Client: How does a binder cover exposed hydrophobic side chains while also satisfying the charges and backbone groups beside them? That is the problem at this site on a carboxypeptidase-like regulatory domain-containing protein from Bacteroidota.

The target is: MKKLLYIFLFISFSAVSFSGNSDKEKKVIATTQKTLAGKITDVTGESIAGAKITINETGETFFADLEGNFKLTVKTDKVYSISINTIGFQPLEVKSNTLSLFSDLSLKELN

The starting minibinder, of 80 residues, is: SDAAKEALAAELIAAGPEGAERFHRETVRFLRKTLRERRKANPGEPPTPEDRAILAAIIFLLEVREIVQPRFREIYGLPQ

The predicted pose of the binder on its target:
Amino acid sequence: MKKLLYIFLFISFSAVSFSGNSDKEKKVIATTQKTLAGKITDVTGESIAGAKITINETGETFFADLEGNFKLTVKTDKVYSISINTIGFQPLEVKSNTLSLFSDLSLKELN
Amino acid sequence: SDAAKEALAAELIAAGPEGAERFHRETVRFLRKTLRERRKANPGEPPTPEDRAILAAIIFLLEVREIVQPRFREIYGLPQ
Repeated sequence: MKKLLYIFLFISFSAVSFSGNSDKEKKVIATTQKTLAGKITDVTGESIAGAKITINETGETFFADLEGNFKLTVKTDKVYSISINTIGFQPLEVKSNTLSLFSDLSLKELN
Repeated sequence: SDAAKEALAAELIAAGPEGAERFHRETVRFLRKTLRERRKANPGEPPTPEDRAILAAIIFLLEVREIVQPRFREIYGLPQ
């Protein structure tokens, strides 16, 4: 019992001394990613398979699956421009801060 | 494969901008219609290898279009 208390006090003292002077770097940044997800449809609600999703700032690309579902990961401290583009439809651009885990995105046909 | 994409892109470049756009739109529309009909015929069933192949073909054609469109902009000075 007294040995554990002594060890505990030693750890606490070391932690205070160690962190006291210059740690201006925020460790919180290490957990700064979030997942965005949703479904790409036409204006009638039909799924659009294989639509391309691009994060414009990074050039990273993803493709919707056979049911029009997509998933992508972004940093939480930035707002990204997300382009959705595929053959036969008008391009759609949205900001990442308007998306969630359940985003529904509708594309208009070019005709 | 990259070789298959380049081979099709060369054929579409030779066909010109209108021919290439018609090919892309008609072919992707057909593939999407086919996939939609297959999924509606088998509701709730997992994707078949044929379903995945149709999706892969759609993605392949999108990637070919990305090769072709910059070449048309260079050759014809077209905004896109």

Consultant: All the structures and binding effects we discuss are computed predictions, not measurements. Each round edits the best binder so far, the incumbent, and is judged against it.

Client: Does Ile59 to Val make a better binder than the start?

Consultant: No, it is predicted to be poorer, so the start remains the incumbent. Either side chain rests against target Phe63 from helix 3, but valine is a carbon smaller and probably covers the ring less well.

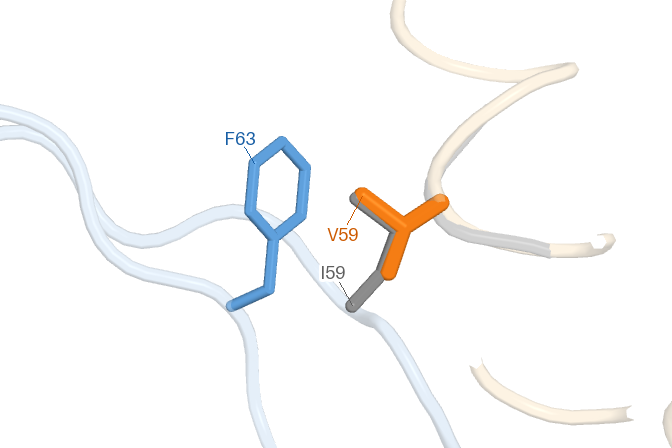
Ile59 to Val beside target Phe63, with the old binder laid onto the new pose, the old side chain gray, the new one orange and target residues blue. These views use one predicted model apiece and draw its polar contacts as dashes; the discussion ignores those that don't recur across predictions.

Client: Explain briefly how Arg32 to Leu changes binding.

Consultant: It boosts predicted binding greatly and is carried forward. On helix 2, arginine lies against target Ile48 and Thr86, hydrogen bonding to Thr86 and the backbones of Ala49 and Ile87. Leucine gives up those bonds and nestles against target Ile48 and Ala49. This patch plausibly suits a hydrocarbon better than a charge that must shed water. Neighbouring contacts shift too: binder Arg36, for instance, trades its salt bridge with target Glu46 for one with Asp42.

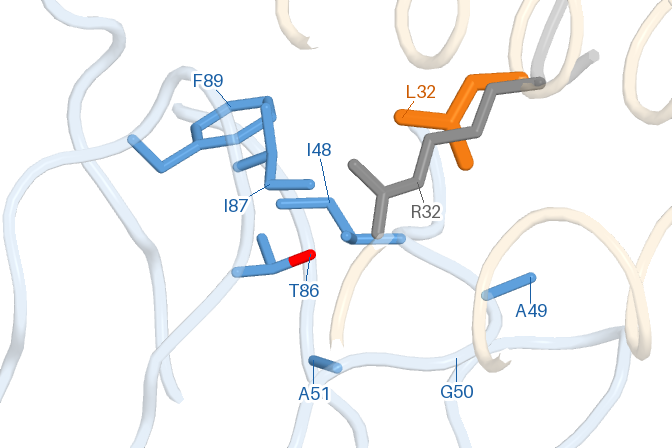
Arg32 to Leu among target Ile48, Ala49, Thr86, Ile87 and Phe89.

Client: So if I introduce Lys40 to Tyr, Leu55 to Thr and Ile59 to Gln, does binding go down?

Consultant: Yes, predicted binding drops sharply, and the incumbent stays. In the incumbent, Lys40 pairs with target Glu46, Leu55 touches target Ala49, Asp65 and Leu66, and Ile59 meets target Phe63. The variant cannot be placed reliably, so its contacts are unknown. Making helix 3's hydrophobic face more polar may be costly, but no single edit can be blamed.

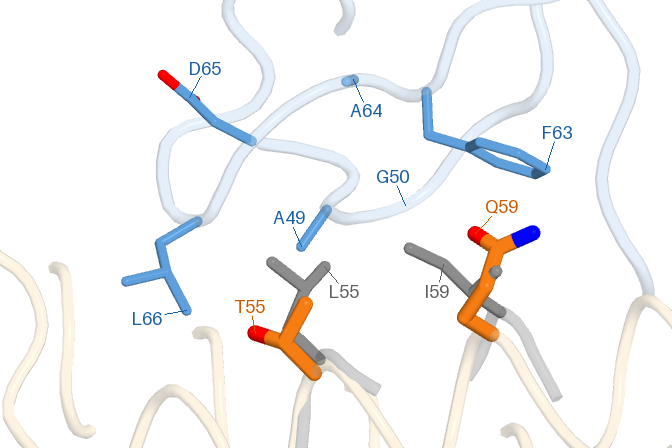
Leu55 to Thr and Ile59 to Gln, laid onto the earlier design's pose near target Ala49, Phe63, Asp65 and Leu66.

Client: Does binding survive Val28 to His and Glu66 to Asp intact?

Consultant: Yes, and it is predicted to improve, giving a new incumbent. On helix 2, histidine keeps valine's contact with target Ile87 and adds hydrogen bonds to that residue's backbone and to Thr86. On helix 3, the shorter aspartate retains the salt bridge to target Lys52, while binder Arg65 gains a hydrogen bond to target Asn85. The new bonds may outweigh contacts lost with target Glu109 and Leu110, though neither edit is tested alone.

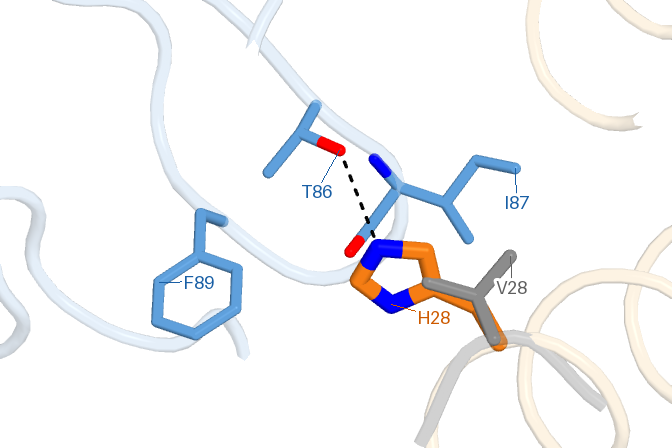
Val28 to His near target Thr86, Ile87 and Phe89, with the old binder laid onto the new pose.

Client: In what direction, if any, would Phe30 to Asp, Arg36 to Lys and Arg52 to Ser move binding?

Consultant: Downward, by prediction, so none is kept. Arg36 on helix 2 forms salt bridges with target Asp42 and Glu46 and hydrogen bonds to the backbones of Glu46 and Ser47. Lysine keeps only the Glu46 bridge, and binder Lys40 loses its own. Arginine's broad, forked tip may be what is missed. Binder positions 30 and 52 have little or no target contact, but those edits could affect the fold.

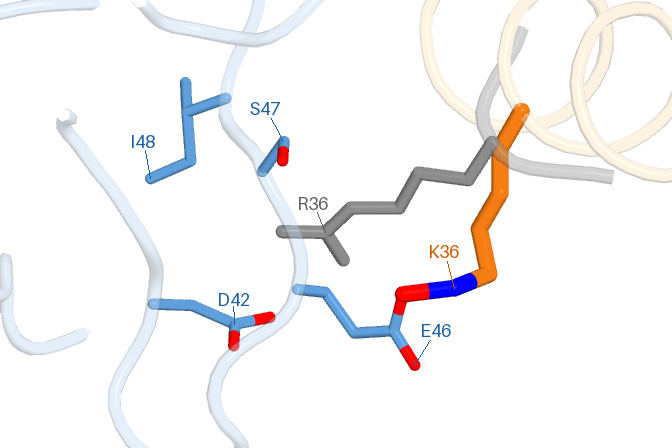
Arg36 to Lys beside target Asp42, Glu46 and Ser47.

Client: Is the version with Leu35 to Thr, Asp51 to Glu and Leu62 to Met better than the incumbent?

Consultant: No, it is modelled as a poorer binder and is set aside. Binder positions 35 and 51 still touch target Leu66, and position 62 still meets target Phe63, Thr86 and Ile87. With the partners unchanged, the contacts do not explain the loss.

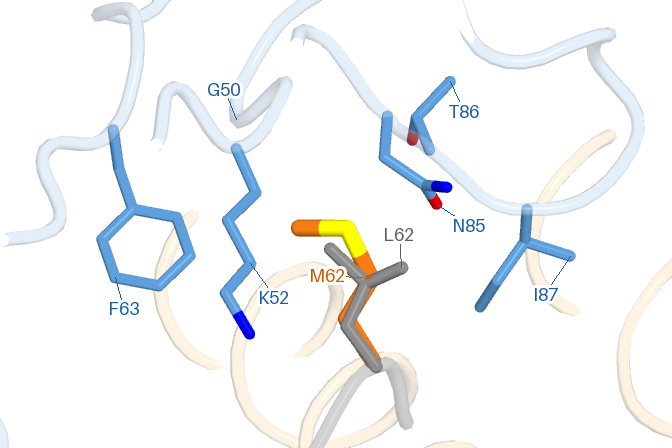
Leu62 to Met among target Phe63, Thr86 and Ile87.

Client: How does Ile59 to Leu change binding?

Consultant: It leaves predicted binding about as is, so isoleucine stays. Leucine keeps target Phe63 and also reaches Gly50, while binder Leu55 loses touch with target Asp65. Given the valine result, sufficient hydrophobic bulk seems to matter more here than exact branching.

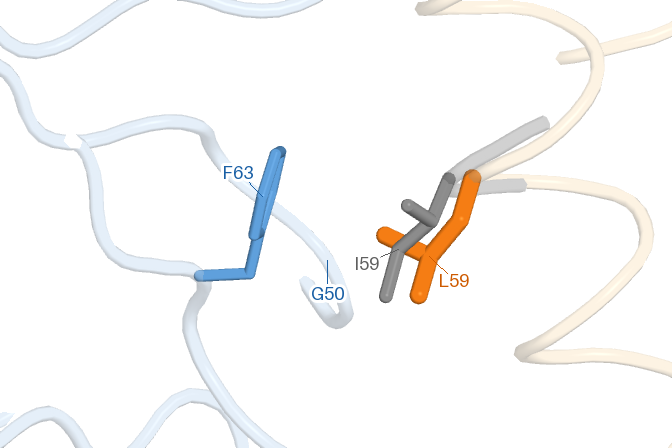
Ile59 to Leu beside target Gly50 and Phe63.

Client: If I introduce Ala56 to Phe, does binding go down?

Consultant: No, it is expected to hold steady, and the incumbent stands. This helix 3 alanine only grazes target Ile11. Phenylalanine leans on target Val16, and binder Leu62 picks up target Lys52. The ring's contact lies outside the main site and apparently adds little.

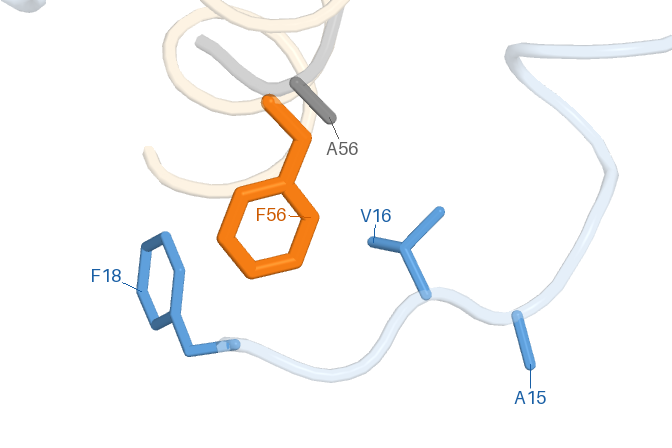
Ala56 to Phe near target Ala15, Val16 and Phe18.

Client: Does binding come through Arg25 to Tyr and Pro47 to Leu intact?

Consultant: No, it weakens in the prediction, so both are dropped. On helix 2, arginine's hydrogen bond to the backbone of target Leu110 gives way to a tyrosine contact with Gly88. Binder position 47 touches target Leu66 either way, but proline may usefully stiffen its loop. Either edit could be responsible.

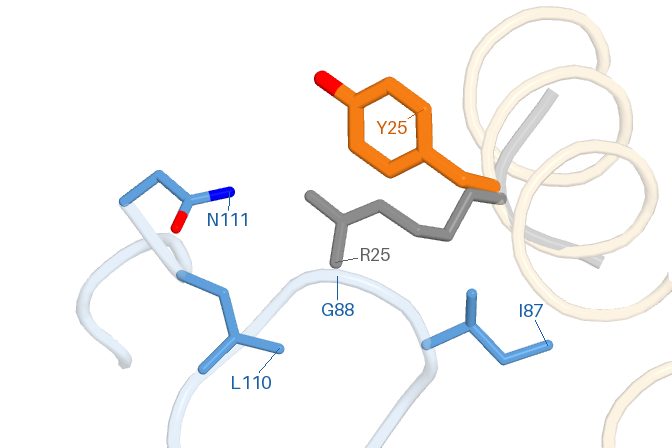
Arg25 to Tyr near target Ile87, Gly88 and Leu110.

Client: Which way, if any, would Leu8 to Phe and Leu61 to Arg move binding?

Consultant: Downward, as computed, leaving the incumbent in place. Leu8 on helix 1 touches target Ile7, whereas phenylalanine finds no lasting partner. Leu61 on helix 3 sits against target Ile87, which arginine hardly reaches. A charge is probably a poor substitute beside that hydrophobic side chain, though the two effects cannot be separated.

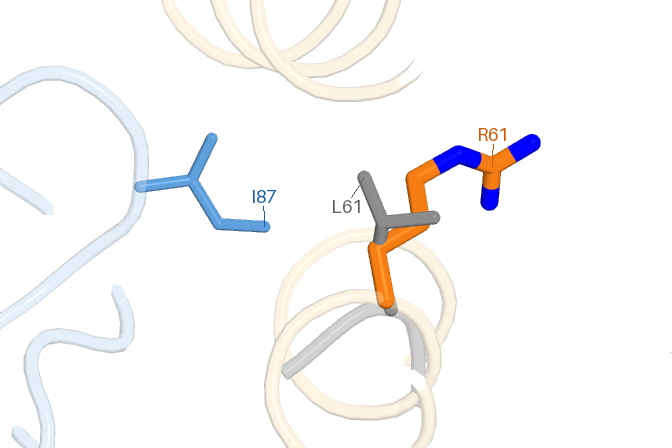
Leu61 to Arg beside target Ile87.

Client: Is the Ala57 to Gly version a better binder than the incumbent?

Consultant: No, they are predicted to be on par, so alanine stays on helix 3. Its faint contact with target Ile11 disappears, as does the hydrogen bond from binder Arg25 to target Leu110. That bond therefore seems dispensable, which cautions against blaming it for the loss when Arg25 is replaced.

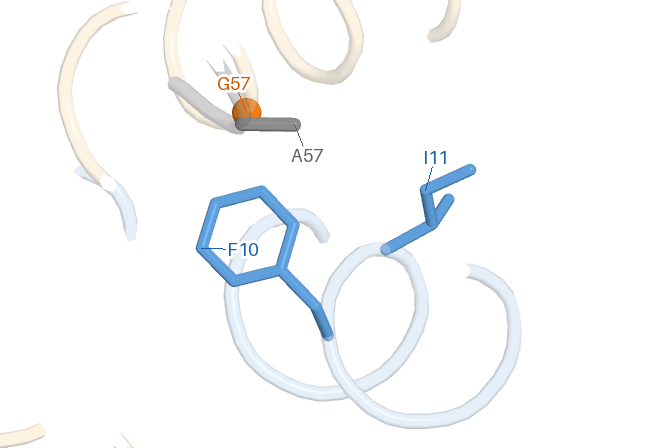
Ala57 to Gly near target Phe10 and Ile11.

Client: Explain how His24 to Leu with Arg65 to His changes binding.

Consultant: The pair leaves modelled binding much as it is and is not adopted. Position 24 on helix 2 contacts target Ile87 with either side chain. Binder position 65 exchanges a hydrogen bond to target Asn85 for contact with Ile87, and binder Arg25 settles against target Ile87 and Gly88. Gains and losses may cancel.

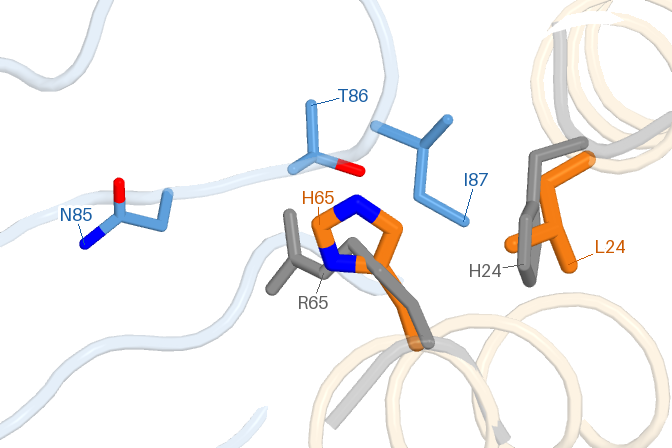
Arg65 to His and His24 to Leu around target Asn85, Thr86 and Ile87.

Client: So with Arg52 to Glu, does binding go down?

Consultant: No, predicted binding holds steady, and the incumbent is unchanged. This helix 3 arginine merely brushes target Leu66, and glutamate makes no stable contact, which is probably why reversing the charge is tolerated.

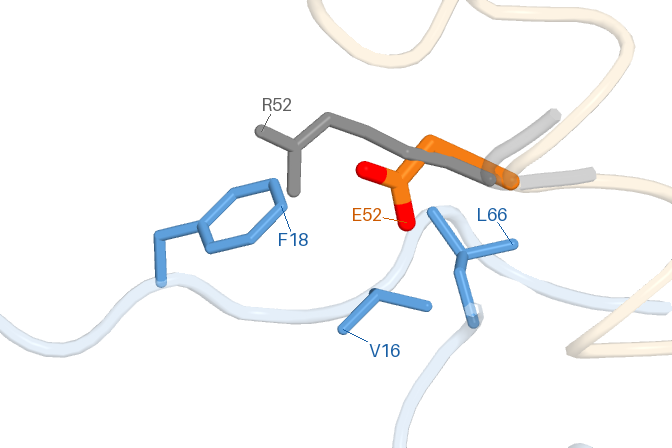
Arg52 to Glu with target Val16, Phe18 and Leu66.

Client: Does binding survive Arg36 to Tyr and Leu61 to Tyr intact?

Consultant: No, it is predicted to weaken greatly, so neither is kept. Binder Tyr36 still touches target Glu46 but makes none of arginine's salt bridges or backbone bonds. Binder Tyr61 only skims target Ile87, along with Tyr6 and Ile7. Binder Lys40, Leu62 and Arg65 also lose target Glu46, Phe63 and Asn85, respectively. Both edited positions feature in earlier losses, suggesting that their original side chains matter, although neither is isolated.

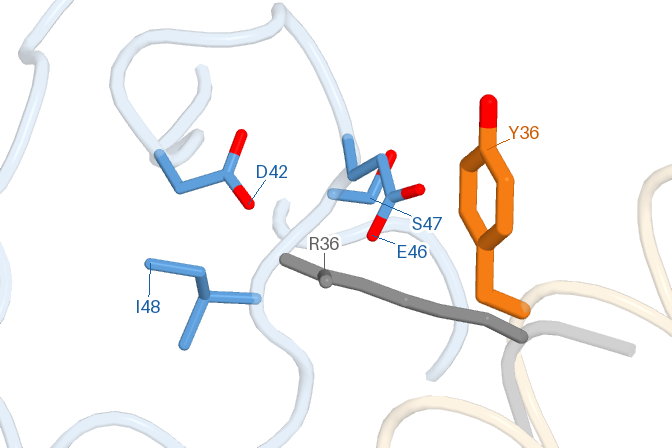
Arg36 to Tyr beside target Asp42, Glu46 and Ser47.

Client: In what direction, if any, would Glu11 to Gln, Phe23 to Tyr and Lys40 to Glu move binding?

Consultant: In no clear direction; computed binding stays put, as does the incumbent. Binder position 11 swaps a salt bridge with target Lys3 for a hydrogen bond to Tyr6, and binder position 23 grazes target Ile7 instead of Leu4. Binder Glu40 puts a like charge beside target Glu46, so the lysine's salt bridge appears to be worth little, perhaps because water screens it.

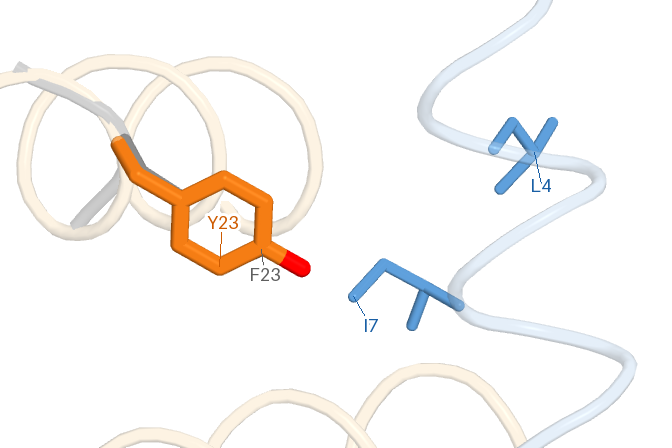
Phe23 to Tyr near target Leu4 and Ile7.

Client: Does Glu11 to Asp give a better binder than the incumbent?

Consultant: No, the predictions put them level, so glutamate stays. The shorter side chain on helix 1 loses the salt bridge to target Lys3 and finds no replacement, again suggesting that this bridge contributes little.

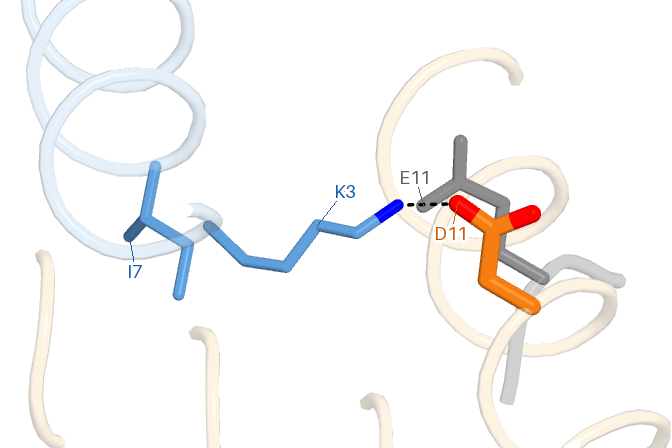
Glu11 to Asp near target Lys3 and Ile7.

Client: Tell me briefly how His24 to Leu, Leu55 to His and Leu62 to Val change binding.

Consultant: They boost predicted binding and are carried forward. Binder His55 keeps leucine's contacts with target Ala49, Asp65 and Leu66 and adds a hydrogen bond to the backbone of Ala64. Binder Val62 retains target Phe63 and Ile87 while trading Thr86 for Lys52, and binder Leu24 stays on target Ile87. Elsewhere, binder Arg25 gains packing against target Gly88 and Leu110, and binder Arg39 against target Leu66. The new backbone bond is a plausible contributor, but the credit belongs to the three edits together.

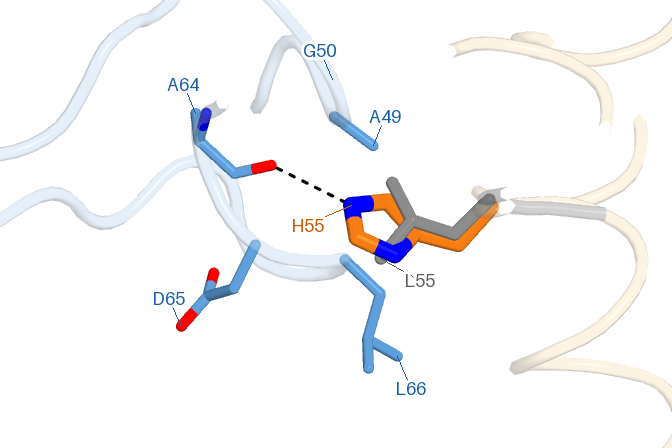
Leu55 to His among target Ala49, Ala64, Asp65 and Leu66.

Client: Which design is best overall?

Consultant: This incumbent, which is predicted to bind far better than the start. It carries His24 to Leu, Val28 to His, Arg32 to Leu, Leu55 to His, Leu62 to Val and Glu66 to Asp.

Its sequence is: SDAAKEALAAELIAAGPEGAERFLRETHRFLLKTLRERRKANPGEPPTPEDRAIHAAIIFLVEVRDIVQPRFREIYGLPQ

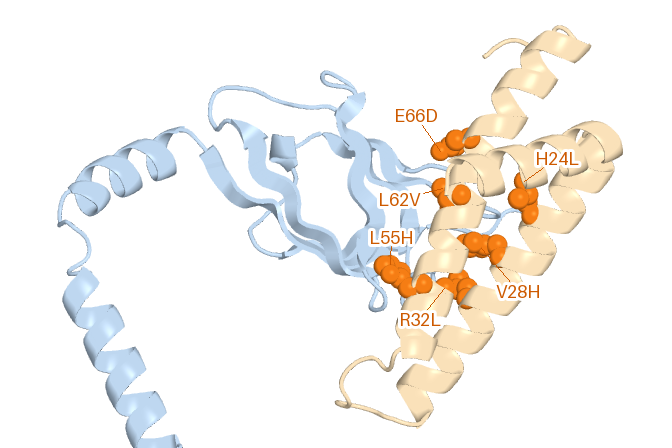
The final complex, with the target pale blue, the binder pale orange and side chains that differ from the start as orange spheres.

Client: What does this target want from a binder?

Consultant: The predictions favor a hydrophobic face on helices 2 and 3. The clearest evidence is for Leu32 against target Ile48, Ala49 and Phe89, and for isoleucine or leucine at 59 against target Phe63. Grouped edits also support Leu61 and Val62 around target Ile87.

Among polar residues, they favor histidines at binder positions 28 and 55, which both pack and bond to the target's backbone, Arg36 facing target Asp42 and Glu46, and Asp66 facing target Lys52, all on grouped evidence. Binder positions 11, 40, 52, 56 and 57 look more tolerant.

They argue against arginine at binder position 32 and valine at 59 and, less certainly, against replacing Arg36, putting arginine or tyrosine at 61, or combining threonine at 55 with glutamine at 59.